Student: What surface does this nanobody cover on its target, a Virgisporangium protein with an antitoxin Xre/MbcA/ParS-like toxin-binding domain?
Target: MTLLGEPGAATTEQPALTAVRDECVAALGTDLVAYLLGAGSVSDLRTWRMGEALATRAGELRLRAAHAVLSQFKDTEHARAWLRRPNADLDGQPPASALRVATTWRGVVPVIEAAELPT
Starting nanobody: QVQLVESGGGLVQAGASLRLSCAASGSTLNRLSDIMGWYRQAPGKQRELVAAILPKSGITNYADSVKGRFTISRDRAKNMVYLQMNSLKPEDTAVYYCNFSRKVRGVYEESWGQGTQVTVSS

Predicted structure:
Amino acid sequence: MTLLGEPGAATTEQPALTAVRDECVAALGTDLVAYLLGAGSVSDLRTWRMGEALATRAGELRLRAAHAVLSQFKDTEHARAWLRRPNADLDGQPPASALRVATTWRGVVPVIEAAELPT
Amino acid sequence: QVQLVESGGGLVQAGASLRLSCAASGSTLNRLSDIMGWYRQAPGKQRELVAAILPKSGITNYADSVKGRFTISRDRAKNMVYLQMNSLKPEDTAVYYCNFSRKVRGVYEESWGQGTQVTVSS
Repeated sequence: MTLLGEPGAATTEQPALTAVRDECVAALGTDLVAYLLGAGSVSDLRTWRMGEALATRAGELRLRAAHAVLSQFKDTEHARAWLRRPNADLDGQPPASALRVATTWRGVVPVIEAAELPT
Repeated sequence: QVQLVESGGGLVQAGASLRLSCAASGSTLNRLSDIMGWYRQAPGKQRELVAAILPKSGITNYADSVKGRFTISRDRAKNMVYLQMNSLKPEDTAVYYCNFSRKVRGVYEESWGQGTQVTVSS
């Protein structure tokens, strides 16, 4: 059984973004979720907000990709380590860094693909 | 090897709706990175992406020309992918193809259906 379990086999809809956010924060911690959504570059100005990031297409894609990745791990420590560790299938980028710069579906798919490789 | 069969095409007037179905067999849509998609090809034009979905996660992508009018969905238990096409326009006239893509050893392996004709008259 994976950390988040497999989504229902017959479902045709995505889970609500707020539920996905809460699951990702519970598994990865607020700091790592904020990082992969783009925080840290403006945090000293106190202008960055997770809700505003998630209102964008890019933020939604990043979060949903992170959530999909979590389904591949049995515990949170392995998931967090994988997201932070340089990854050869991503040209040496840590997966969290690759998600952080992704703005399109094409940017997040390679991270999802990398999560299916043995670690 | 995955086999794909499209259905649901036809002749309709502008403004109408159609729902295309794609039945997949020979494998399940069970890998996180499996991709199902709909492409179309009008006479004299190159085949173009219409919509794609990662069936396991439900993450979708749409061509700009169909956003807000077309919806891709799937039923993983039945190995089905659907394209709901609303507010159809004559420029949507094309043969619509279902595509399955899976990355194996660093290379995408693709399967294509034979296509279903959609004709939208004015």

Tutor: A mostly helical face. The target's Trp105 and Ile112 offer hydrophobic surface beside acidic Glu113 and Glu116, with an N-terminal loop at the edge. Numbering is sequential along each chain, not by an antibody scheme. All structures and binding effects here are computed, not measured.

Student: What does p.Ser33Thr do in CDR1?

Tutor: Predicted affinity falls sharply. Ser33 hydrogen-bonds to the target's Glu116 through both side chain and backbone. Threonine adds contact with the target's Ile112 but loses the backbone bond, perhaps because its extra methyl crowds the loop.

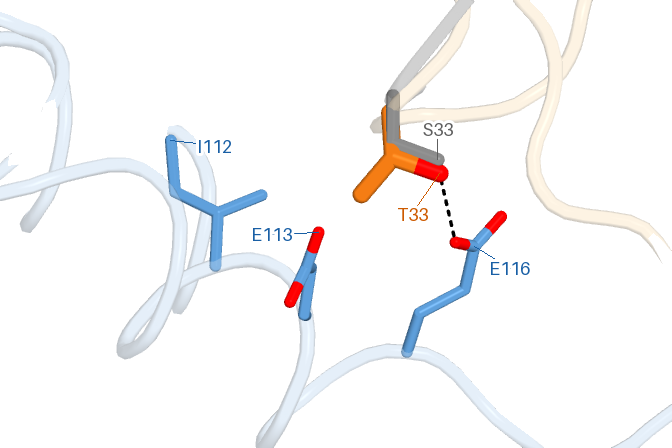
The p.Ser33Thr edit near Ile112, Glu113 and Glu116, with the old side chain gray, the new orange and target residues blue. Throughout, dashed lines are the polar contacts of just the one model drawn; the text counts only contacts that most of the models share.

Student: And p.Ser33Tyr?

Tutor: It is predicted to bind far worse, with no reliable placement on the target. Serine sits against the target's Glu113 and Glu116, where a ring probably cannot fit.

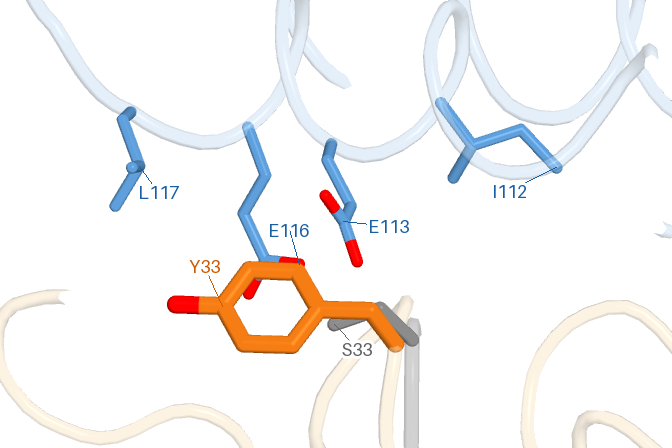
The p.Ser33Tyr edit beside the target's Glu113 and Glu116.

Student: What about p.Ile59Pro in CDR2?

Tutor: This variant is expected to be a much weaker binder. Ile59 lies against the target's Arg64 and Trp105; proline trades Trp105 for Ile112, and the binder's Lys56 loses its salt bridge to the target's Glu6. Proline may be too short and rigid here.

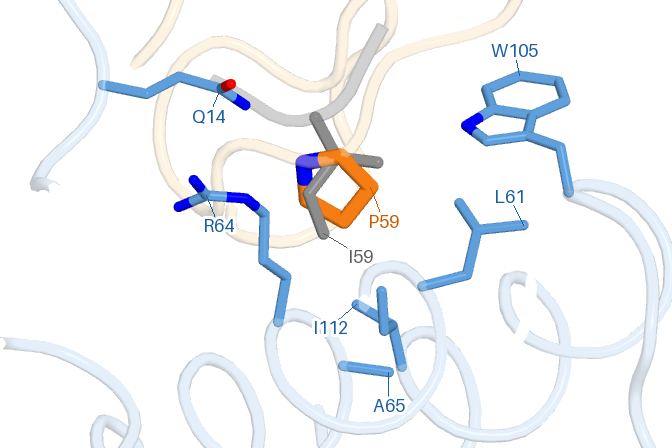
The p.Ile59Pro edit near the target's Arg64, Trp105 and Ile112.

Student: Suppose p.Leu54His and p.Ile59Phe come together in CDR2?

Tutor: Predicted affinity drops steeply, and the docking becomes uncertain. Both original residues touch the target's Trp105. Histidine's polarity or phenylalanine's bulk could disturb that patch, but the pair cannot tell us which.

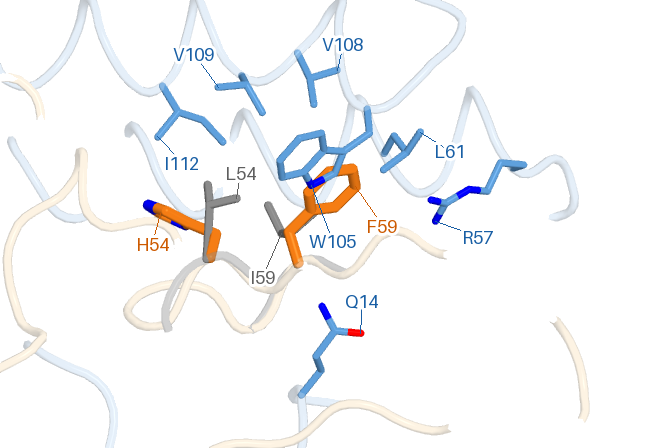
The p.Leu54His and p.Ile59Phe edits, laid onto the earlier pose, near the target's Trp105 and Ile112.

Student: How does p.Tyr108Trp in CDR3 fare?

Tutor: It is predicted to bind much worse. Tyrosine hydrogen-bonds to the target's Glu113, whereas tryptophan, lacking the hydroxyl, rests against the target's Val109. The Lys56 salt bridge also goes, so lost polar contacts may be responsible.

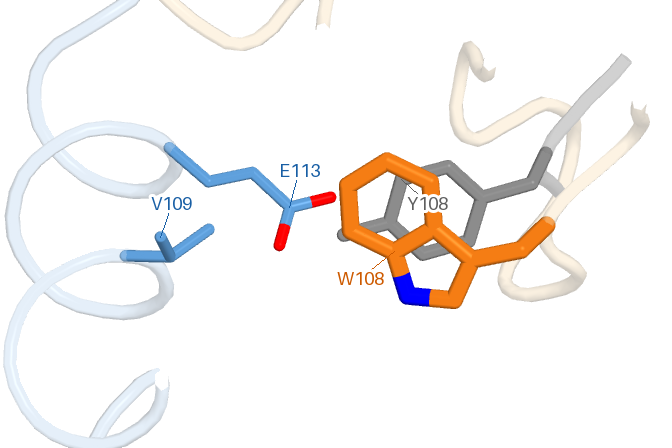
The p.Tyr108Trp edit beside the target's Val109 and Glu113.

Student: What happens with p.Arg31Ser plus p.Leu32Ile in CDR1?

Tutor: Predicted affinity rises, making this the running best. At binder position 31, a hydrogen bond replaces the salt bridge to the target's Glu116. Ile32 exchanges the target's Ala68 for Ala115 while keeping Gln72, Ile112 and the backbone bond to Glu116.

CDR3 changes partners too: Val104 meets the target's Glu116 and Leu117, and Arg105 bonds to Leu117's backbone. These gains may outweigh the lost salt bridges from the binder's Lys56 and Lys103 and the lost Tyr108 hydrogen bond. This variant alone cannot divide the credit between its edits.

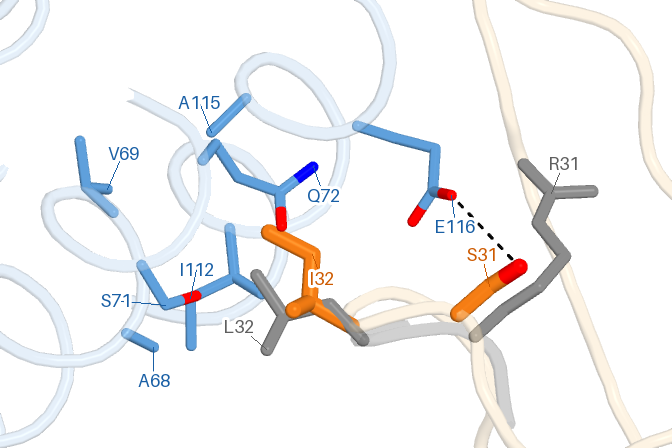
The p.Arg31Ser and p.Leu32Ile edits near the target's Gln72, Ala115 and Glu116.

Student: Keeping both, what does p.Lys103Gln do in CDR3?

Tutor: A much weaker binder is expected, with no dependable pose. Lys103 only grazes the target's Glu113, so contacts explain little, though its positive charge may suit this acidic surface.

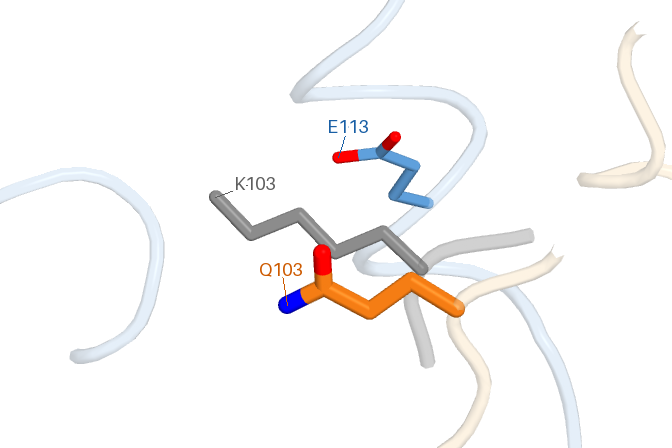
The p.Lys103Gln edit near the target's Glu113.

Student: And p.Ile59Glu in CDR2?

Tutor: Predicted affinity falls a long way, and the arrangement of the complex is uncertain. The target's Arg64 might seem a partner for glutamate, but isoleucine also covers Trp105, where burying a charge is probably costly.

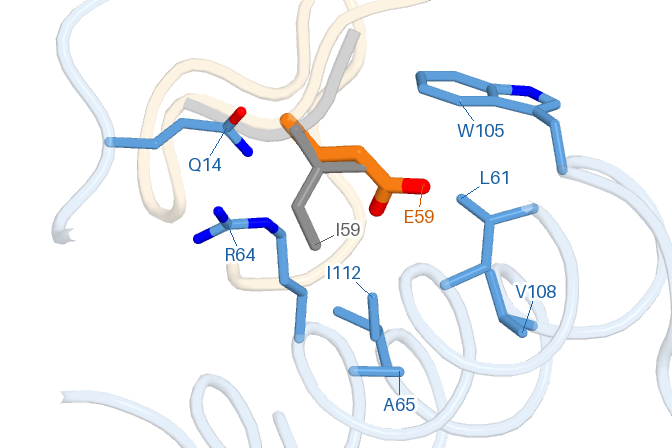
The p.Ile59Glu edit, laid onto the earlier pose, near the target's Arg64 and Trp105.

Student: What about p.Arg105Leu in the binder's CDR3?

Tutor: It is predicted to bind worse than the running best. Leucine still touches the target's Leu117 but cannot donate arginine's hydrogen bond to that backbone, which likely explains the loss.

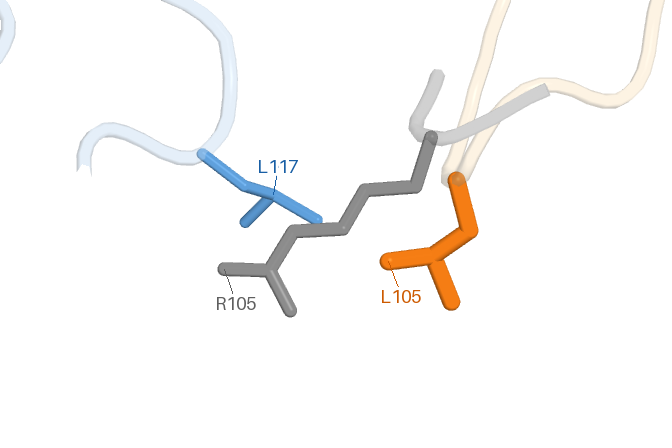
The p.Arg105Leu edit beside the target's Leu117, with the old binder laid onto the new pose.

Student: What if p.Ile32Leu restores the original residue, with Ser31 retained?

Tutor: Predicted affinity falls markedly. The pose shifts, and leucine touches the target's Ala68 instead of Ala115. CDR3 recovers its bonds to the target's Glu113 but loses those newer contacts from Val104 and Arg105. Alongside Ser31, then, Ile32 matters, perhaps because its branching sets the binder's angle.

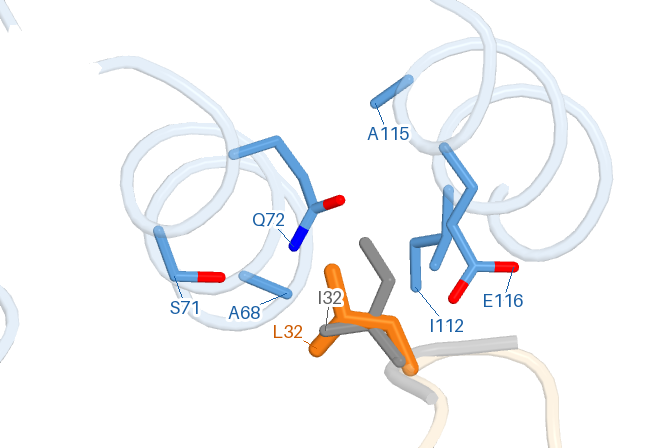
The p.Ile32Leu edit among the target's Ala68, Gln72, Ala115 and Glu116.

Student: How about p.Ser57Arg in the binder's CDR2?

Tutor: It is expected to be a far weaker binder and finds no convincing position. Serine only brushes the target's Gln14 and Ala68, so its contacts say little; there may be no room for a long, charged side chain.

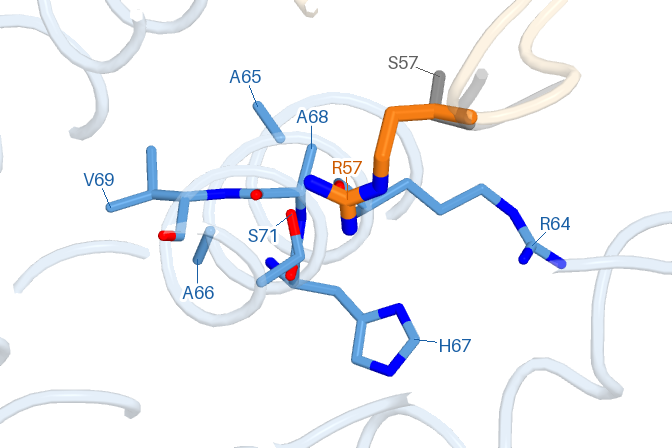
The p.Ser57Arg edit, laid onto the earlier pose, near the target's Arg64 and Ala68.

Student: And p.Ile59Leu with p.Asn61Thr, also in CDR2?

Tutor: The pair is predicted to bind far worse. Both positions still touch the target's Trp105, and Leu59 keeps Arg64, yet CDR3 loses Val104's contact and Arg105's hydrogen bond with the target's Leu117. Either edit might tilt the binder slightly.

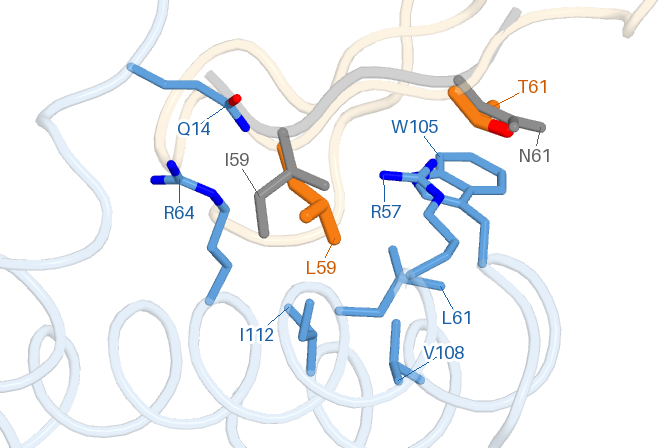
The p.Ile59Leu and p.Asn61Thr edits near the target's Arg64 and Trp105.

Student: What comes of p.Ile32Val with p.Ile35Leu in CDR1?

Tutor: Predicted affinity drops heavily, leaving no trustworthy pose. Valine shortens the side chain facing the target's Ile112 and Ala115, while leucine reshapes the one against Trp105. Either could spoil a close fit.

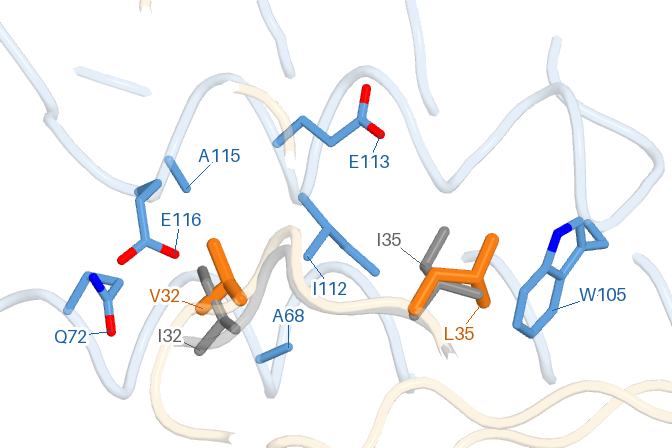
The p.Ile32Val and p.Ile35Leu edits, laid onto the earlier pose, near the target's Trp105, Ile112 and Ala115.

Student: What does p.Leu54Phe do in CDR2?

Tutor: It is expected to be a stronger binder and becomes the running best. Phenylalanine keeps leucine's contacts with the target's Trp105 and Ile112 and also reaches Val109, while the binder's Ser33 settles against Glu116. The larger nonpolar ring probably fills this hydrophobic patch more fully.

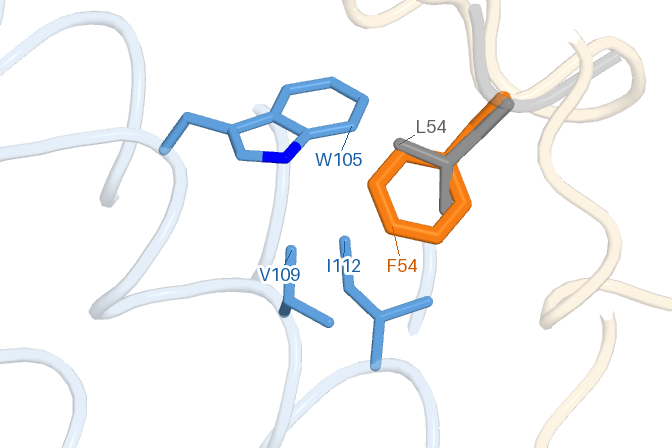
The p.Leu54Phe edit against the target's Trp105, Val109 and Ile112.

Student: With Phe54 carried forward, what about p.Ser57Asp?

Tutor: It is predicted to bind much worse, without a credible docking. Serine's faint contacts with the target's Gln14 and Ala68 don't explain this. Since both charges fare badly, the position may need something small and neutral.

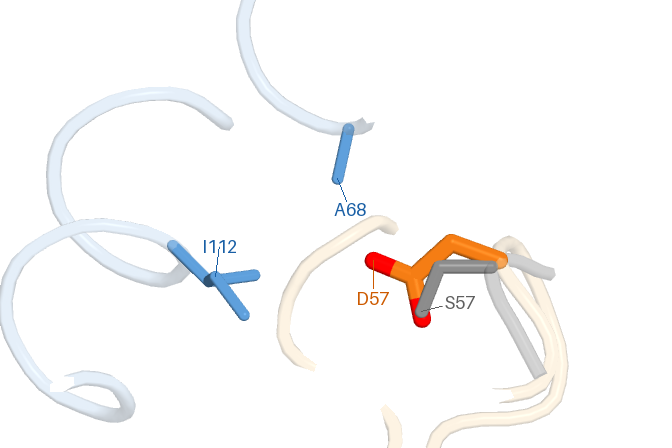
The p.Ser57Asp edit, laid onto the earlier pose, near the target's Ala68 and Ile112.

Student: Which design is best overall?

Tutor: The one carrying p.Arg31Ser, p.Leu32Ile and p.Leu54Phe. It is predicted to bind far better than the start, with a confidently modelled interface.
Final nanobody: QVQLVESGGGLVQAGASLRLSCAASGSTLNSISDIMGWYRQAPGKQRELVAAIFPKSGITNYADSVKGRFTISRDRAKNMVYLQMNSLKPEDTAVYYCNFSRKVRGVYEESWGQGTQVTVSS

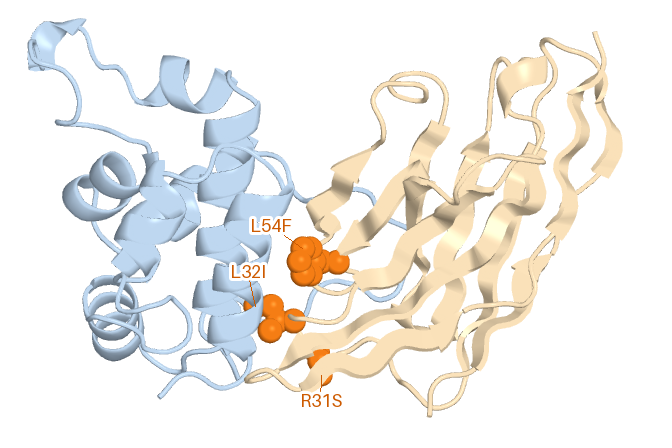
The final complex, with the target pale blue, the binder pale orange and side chains that differ from the start as orange spheres.

Student: So what does this target want from a binder?

Tutor: The predictions favor nonpolar cover over the target's Trp105, Val109 and Ile112, centered on the binder's Phe54, with Ile35 and Ile59 also against Trp105. The target's Glu116 takes hydrogen bonds from the binder's Ser31, Ser33 and Ile32 backbone, with isoleucine preferred over leucine there. In CDR3, the predictions favor positive Lys103 near the target's Glu113 and a hydrogen-bond donor, Arg105, for the backbone of Leu117.

They argue against enlarging the binder's Ser33, charging Ser57, putting proline or glutamate at position 59, or tryptophan at 108. Even swaps among similar hydrophobic residues call for caution, since shape appears to matter as much as chemistry.